# Side-chain swaps in a nanobody against a gamma-glutamylcyclotransferase family protein

The target was a gamma-glutamylcyclotransferase family protein from a Vulcanimicrobiota bacterium. Its site was a patch of helices and loops, and the binder was a 112-residue nanobody.

Target sequence: MADAASWAHERDPERALLFIYGSLMRGFELYHYMMGATFIGQGRVQGTLVSLGRYPGLIAGAGDVHGELYQLEDPAQLEALDDLEEYDPERPEQSEYTRTEREIRLDDGRTCSAWVYIYNSDTKDCPVIVSGDWHRRGSIPSAP

Starting nanobody: EVQLVESGGGLVQAGGSLRLSCVASGITFDFNFAAWYRQPPGNERDWVATIITKGEYYADSVKGRFTVSRDNAKNTLYLQMNSLEPEDTATYYCWDFKAKIWGQGTLVTVSS

Predicted starting complex, target first:
Amino acid sequence: MADAASWAHERDPERALLFIYGSLMRGFELYHYMMGATFIGQGRVQGTLVSLGRYPGLIAGAGDVHGELYQLEDPAQLEALDDLEEYDPERPEQSEYTRTEREIRLDDGRTCSAWVYIYNSDTKDCPVIVSGDWHRRGSIPSAP
Amino acid sequence: EVQLVESGGGLVQAGGSLRLSCVASGITFDFNFAAWYRQPPGNERDWVATIITKGEYYADSVKGRFTVSRDNAKNTLYLQMNSLEPEDTATYYCWDFKAKIWGQGTLVTVSS
């Protein structure tokens, strides 16, 4: 049986795929950072979603974390997102989030490899979002 | 050191128009990924509009009334505001996502 990884064909270094699961998603206060990106679909990444207060972190785990997949069209956007997430590609171990490639499973059954921001600090006191879905953590203030 | 300076604010009656400018000084500067925000009195800063290479994007509350644009030859970002409402009263700030700098703000007051 053939694997359905057809969408992860050629990596374009100028057009990164990015999976987001928190305040950057449509309907959340940081979505304006995603203007100009092309929405691909909703999907999941493997892991555990924790609350850091106003925004979440993704850490290792066996669960599903729900989110949105985008194609970034402009390198300036990825640079700005790295700054927002406090990711330094030259010092990833000192970064608050690290940008790491992970397998994404889209809701329509397609899979691909995409960048994801992984939380890189201690979470022992952070509440787990059991649903894996930031929409379901309760009411969230929205810019739109 | 790059500084962003907003101008063009003032008092205007409801239904009126203003054009805000944000001028970068100090060095040659391109507004390739930049935004306008506003801070209503006593409230947090709210996103208004973004300009990036692929286009312009707007908060729902200003769509159809506001237009963001740029002239990189003049190191200037603009916000054209039409059909102003009292709810548009705020201090308006420009922001550049790459340089991560704010301007000092320009006050817009819309009277009813």

Every structure and binding outcome described here was computed rather than measured. Numbering is sequential along each chain and follows no antibody scheme.

In the starting model, the binder's Phe33 in CDR1 lay against target Tyr33, Gln77 and Ala80. Framework residues Tyr37 and Trp47 met target His32 and Met35, respectively. In CDR2, Thr50 touched target Met35, Ile52 touched Asp74 and Tyr57 touched Gly36, while Phe97 in CDR3 rested on target Tyr33. Each round altered the best design so far, called the reference, and was judged against it.

1. Phenylalanine 33 to isoleucine on the binder sent predicted binding down relative to the reference. The CDR1 ring had lain against target Tyr33, Gln77 and Ala80, and a smaller, branched side chain may have covered them less well. The variant could not be placed reliably and was dropped.

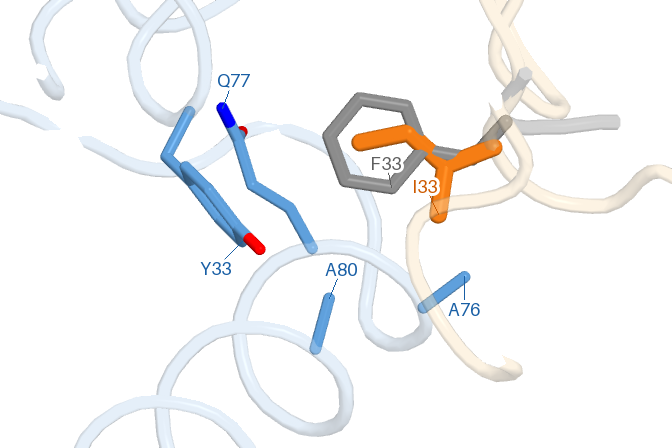
Phenylalanine 33 to isoleucine, with the old side chain gray, the new one orange, and target Tyr33, Ala76, Gln77 and Ala80 blue. In every panel, a dashed line is a polar contact in that particular model; a bond that most other predictions lack is treated as absent in the text.

2. Given threonine 50 to arginine, the model expected greatly diminished binding. The small CDR2 threonine had touched target Met35, where a long, charged side chain was plausibly hard to accommodate. No dependable pose emerged, and threonine stayed.

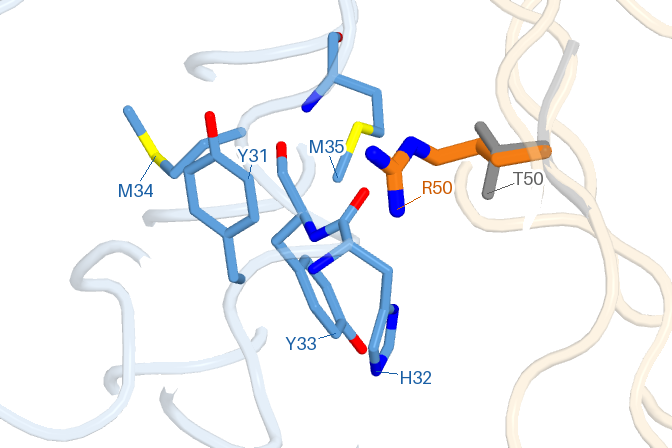
Threonine 50 to arginine, overlaid on the earlier pose, with target Tyr31 through Met35.

3. The predicted effect of phenylalanine 97 to tyrosine with lysine 98 to arginine was roughly neutral. In CDR3, Tyr97 still met target Tyr33 and added packing and a hydrogen bond with His32. Position 98 traded a faint touch on target Asp83 for contact with Ala80, and binder Lys100 hydrogen-bonded to the Asp83 backbone. These additions brought no clear benefit, so the reference stood.

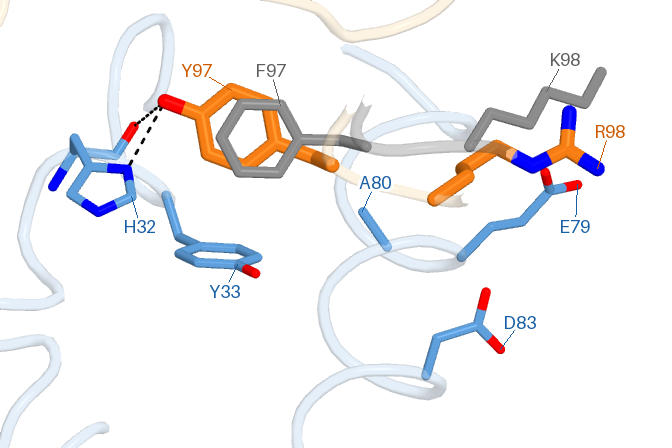
Phenylalanine 97 to tyrosine and lysine 98 to arginine, with target His32, Tyr33, Ala80 and Asp83.

4. With lysine 54 changed to histidine, the nanobody was predicted to bind worse. This CDR2 lysine had only grazed target Glu73, and the variant's placement was uncertain, so the contacts explained little. Lost charge attraction was one possibility. Lysine was retained.

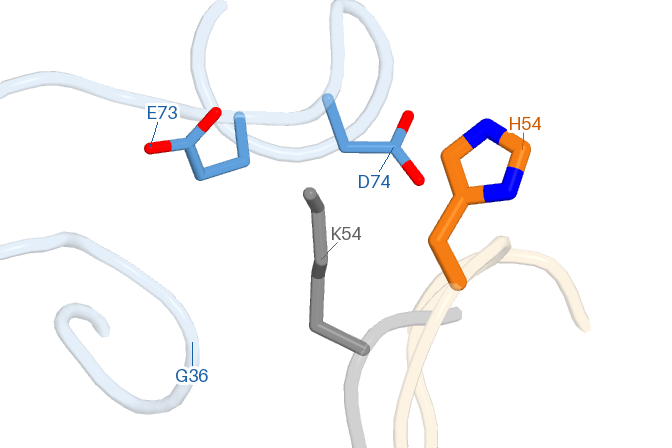
Lysine 54 to histidine, with target Gly36, Glu73 and Asp74.

5. Threonine 50 to tyrosine with phenylalanine 97 to tryptophan weakened modelled binding. The original residues had met target Met35 and Tyr33, respectively. Enlarging both may have crowded the interface, but no trustworthy pose was found and neither swap could be singled out. Both were discarded.

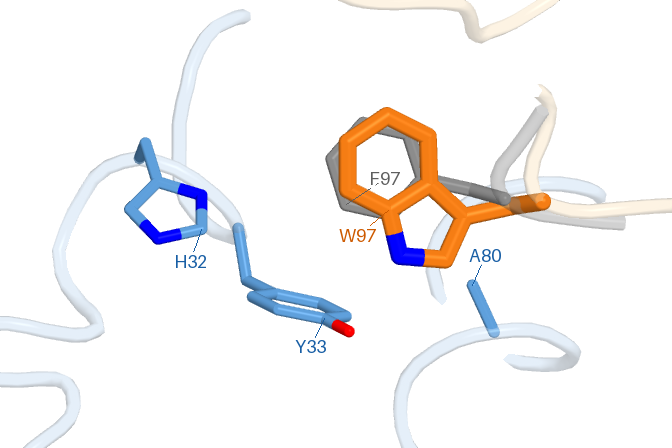
Phenylalanine 97 to tryptophan, overlaid on the earlier pose, with target His32, Tyr33 and Ala80.

6. Applied to the reference, phenylalanine 33 to tyrosine with threonine 53 to glycine favored predicted binding. Binder Tyr33 kept target Gln77 and Ala80, added Ala76, and exchanged packing against target Tyr33 for a hydrogen bond to its backbone. Position 53 in CDR2 only brushed target Asp74 before and after. Either the hydroxyl or a more flexible loop could have helped, and the pair became the reference.

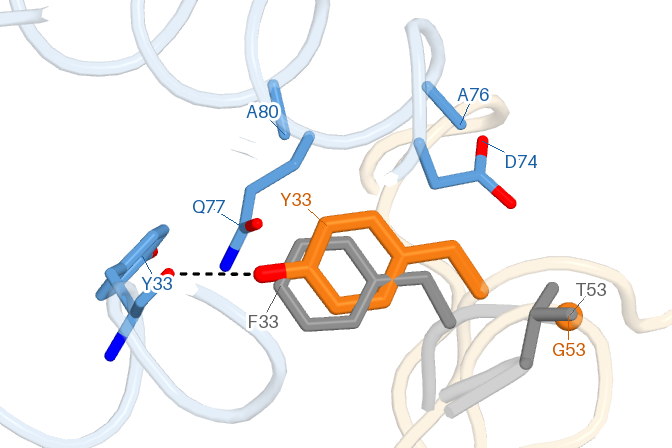
Phenylalanine 33 to tyrosine and threonine 53 to glycine, with target Tyr33, Asp74, Ala76, Gln77 and Ala80.

7. Tyrosine 57 to valine with phenylalanine 97 to methionine sent computed binding sharply down. Tyr57 had covered target Met35 and Gly36, and Phe97 had covered target Tyr33 and Ala80. Removing both rings probably cost broad packing surfaces, though no reliable pose was available to show it. Neither swap was kept.

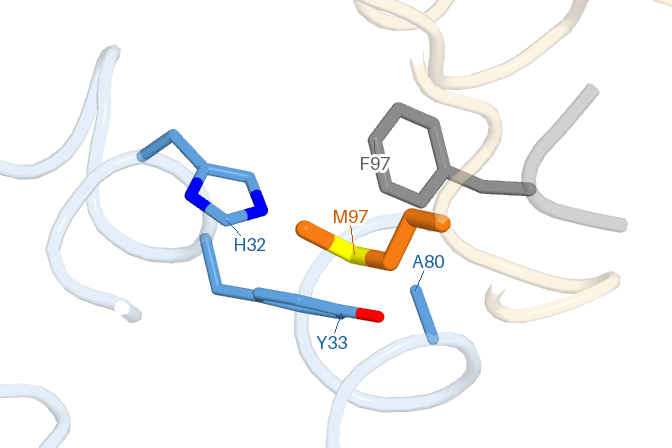
Phenylalanine 97 to methionine, with target His32, Tyr33 and Ala80.

8. Given isoleucine 52 to threonine with phenylalanine 97 to tyrosine, the model expected diminished binding. Ile52 had pressed against target Asp74 and Gln77, whereas Thr52 scarcely reached Asp74. Tyr97 kept target Tyr33, lost Ala80 and hydrogen-bonded to the His32 backbone. The pose shifted: binder Tyr33 and the Gly53 backbone gained hydrogen bonds to target Gln77 and Asp74, while Tyr57 left target Met35. Lost packing apparently outweighed the new bonds, and the pair was dropped.

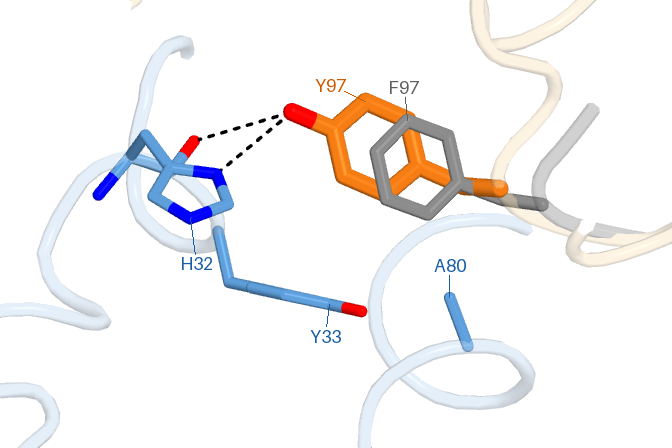
Phenylalanine 97 to tyrosine, with target His32, Tyr33 and Ala80.

9. The effect of isoleucine 52 to leucine on predicted binding was favorable. Leucine met the same target residues, Asp74 and Gln77, and binder Tyr33 lost its hydrogen bond to the target backbone, so the contacts did not explain the gain. Leucine's different branching perhaps fitted more comfortably. This design became the reference.

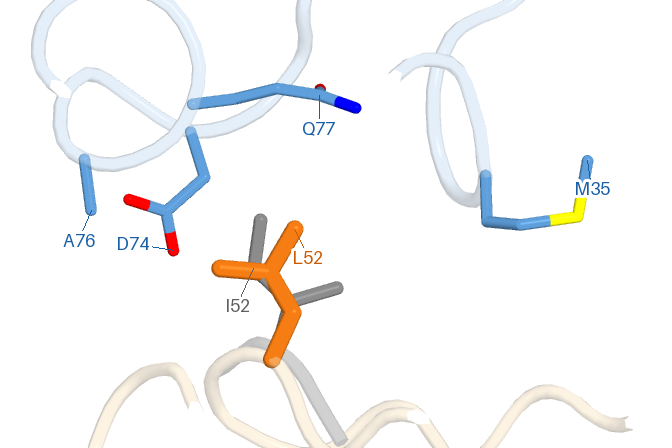
Isoleucine 52 to leucine, with target Met35, Asp74, Ala76 and Gln77.

10. With glycine 53 changed to tyrosine, the nanobody was expected to bind worse. Like glycine, tyrosine only skimmed target Asp74, although binder Lys54 gained a hydrogen bond to the backbone of target Glu73. The contacts offered no clear cause, and glycine stayed.

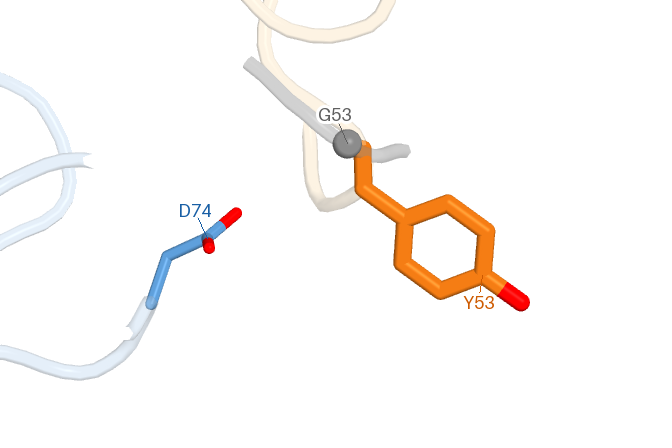
Glycine 53 to tyrosine, with target Asp74.

11. Phenylalanine 97 to glutamine weakened modelled binding. Glutamine touched and hydrogen-bonded to target Tyr33 and met Leu84 instead of Ala80. As the pose moved, binder Tyr33 traded target Ala76 for target Tyr33, and Leu52 and Lys100 lost their packing against target Asp74 and Asp83. New hydrogen bonds, from the binder's Lys54 backbone to Asp74 and from Lys100 to the Asp83 backbone, seemingly could not compensate. Phenylalanine remained.

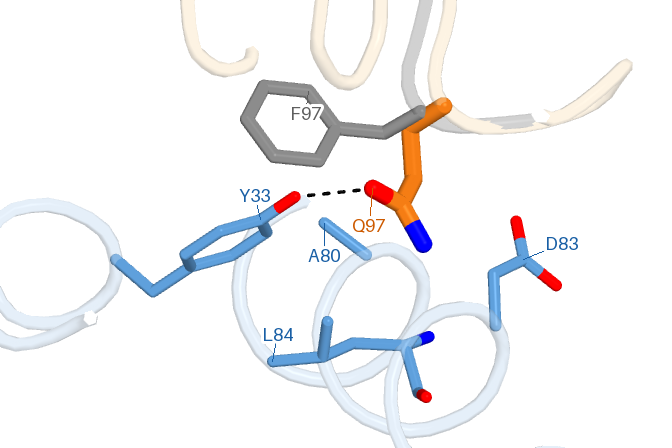
Phenylalanine 97 to glutamine, with the old binder overlaid on the new pose beside target Tyr33, Ala80, Asp83 and Leu84.

12. Applied to the reference, asparagine 32 to tyrosine favored computed binding. The CDR1 asparagine had hardly reached target Ala76. Tyrosine lay against both Ala76 and Asp74 and hydrogen-bonded to Asp74, suggesting that its ring bridged a gap and brought a donor to the acidic residue. The swap was carried forward.

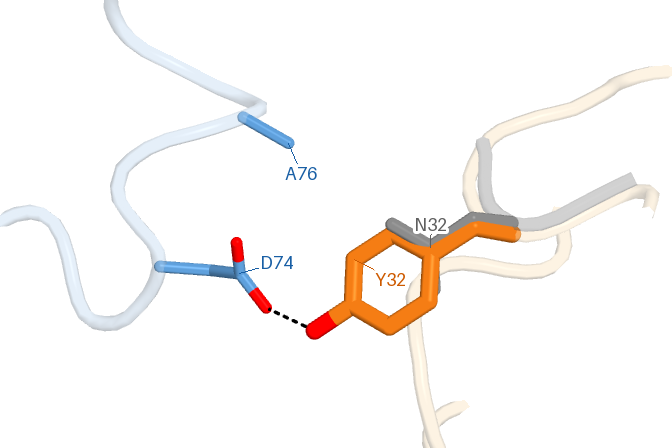
Asparagine 32 to tyrosine, with target Asp74 and Ala76.

13. Phenylalanine 97 to tryptophan, now alone, sent predicted binding down. Tryptophan kept target Ala80 but lost target Tyr33, so the larger ring probably could not sit as phenylalanine had. The reference was unchanged.

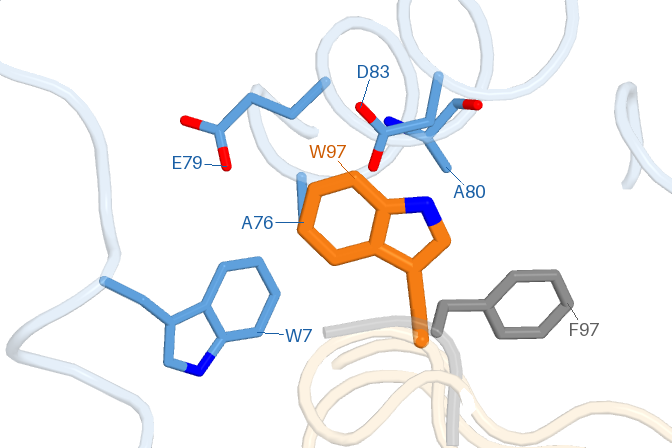
Phenylalanine 97 to tryptophan, with the old binder overlaid on the new pose beside target Trp7, Ala76, Glu79, Ala80 and Asp83.

14. Given tyrosine 57 to methionine, the model expected greatly diminished binding. Methionine kept target Met35 but left Gly36 for Tyr31 and His32. Binder Thr50 and Leu52 gained contact with Met35, yet binder Tyr32, Tyr37 and Trp47 lost their packing against target Ala76, His32 and Met35, respectively. A flat ring over Gly36 may have helped seat the whole interface. Tyrosine stayed.

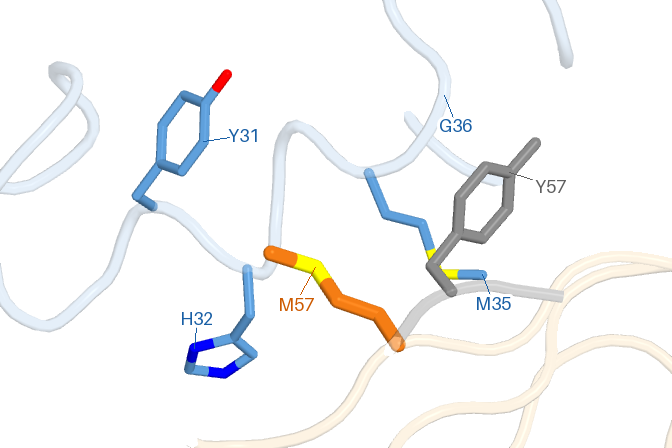
Tyrosine 57 to methionine, with target Tyr31, His32, Met35 and Gly36.

15. The predicted effect of tyrosine 32 to leucine with phenylalanine 97 to tyrosine was strongly detrimental. Leu32 kept target Ala76 but lost both packing and hydrogen bonding with Asp74. Tyr97 kept target Tyr33 and gave up Ala80 for His32, hydrogen-bonding to its backbone. Binder Lys100 also lost its salt bridge to target Asp83. Loosening the hold on these aspartates was a plausible cause, though each swap's share was unknown. Both were discarded.

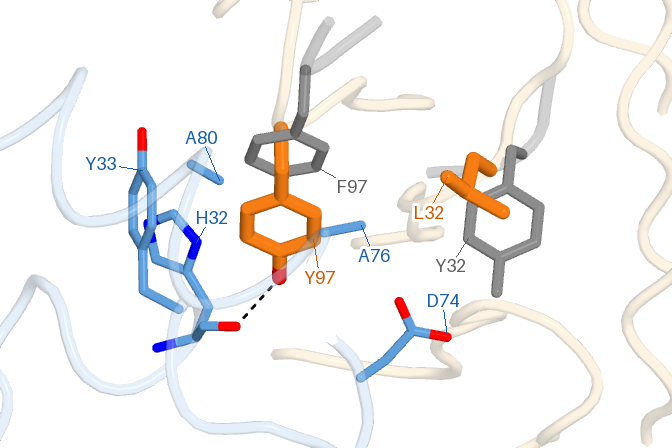
Tyrosine 32 to leucine and phenylalanine 97 to tyrosine, with target His32, Tyr33, Asp74, Ala76 and Ala80.

16. With tyrosine 32 changed to phenylalanine, the nanobody was predicted to bind worse. The ring still met target Asp74 and Ala76, but the hydrogen bond vanished, and binder Leu52 lost contact with target Gln77. Because only the hydroxyl had been removed, it likely contributed to tyrosine's advantage. Tyrosine was retained.

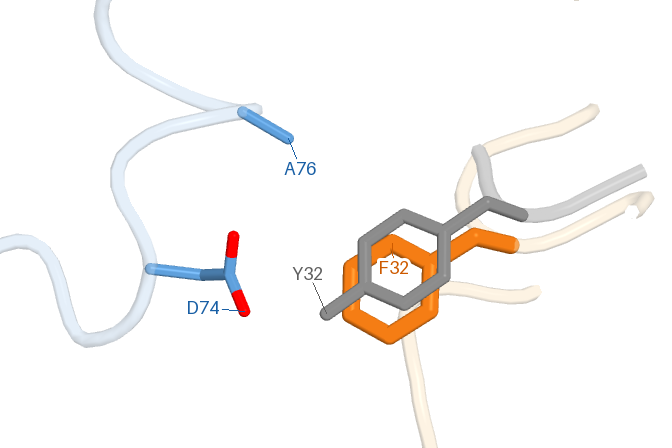
Tyrosine 32 to phenylalanine, with target Asp74 and Ala76.

The best design overall came from round 12 and carried asparagine 32 to tyrosine, phenylalanine 33 to tyrosine, isoleucine 52 to leucine and threonine 53 to glycine. Its predicted binding was far better than that of the start, and its interface was modelled with confidence.

Final nanobody: EVQLVESGGGLVQAGGSLRLSCVASGITFDFYYAAWYRQPPGNERDWVATILGKGEYYADSVKGRFTVSRDNAKNTLYLQMNSLEPEDTATYYCWDFKAKIWGQGTLVTVSS

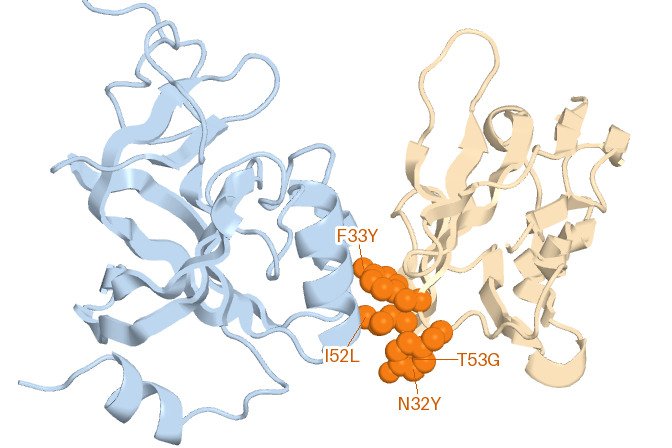
The final complex, with the target pale blue, the binder pale orange and the side chains that differ from the start as orange spheres.

Against this target, the predictions favored a largely aromatic binder surface. In CDR1, that meant tyrosine at 32, offering a ring and a hydroxyl to target Asp74, and an aromatic residue at 33 over Ala76, Gln77 and Ala80. In CDR2, it meant leucine at 52 against target Asp74 and Gln77, and tyrosine at 57 over Met35 and Gly36. Glycine at 53 was preferred to tyrosine, although its original benefit was never separated from that of binder Tyr33. In CDR3, no design that replaced Phe97, which lay against target Tyr33 and Ala80, came out ahead. Binder Tyr37 hydrogen-bonding to target His32, Trp47 against His32 and Met35, and Lys100 forming a salt bridge with Asp83 completed the modelled interface, but these were never varied.

The predictions disfavored bulky residues at 50 and 53, histidine at 54, a larger ring or an amide at 97, and removal of the rings at 32, 33 or 57. They also gave no reason to accept new hydrogen bonds at the cost of existing packing.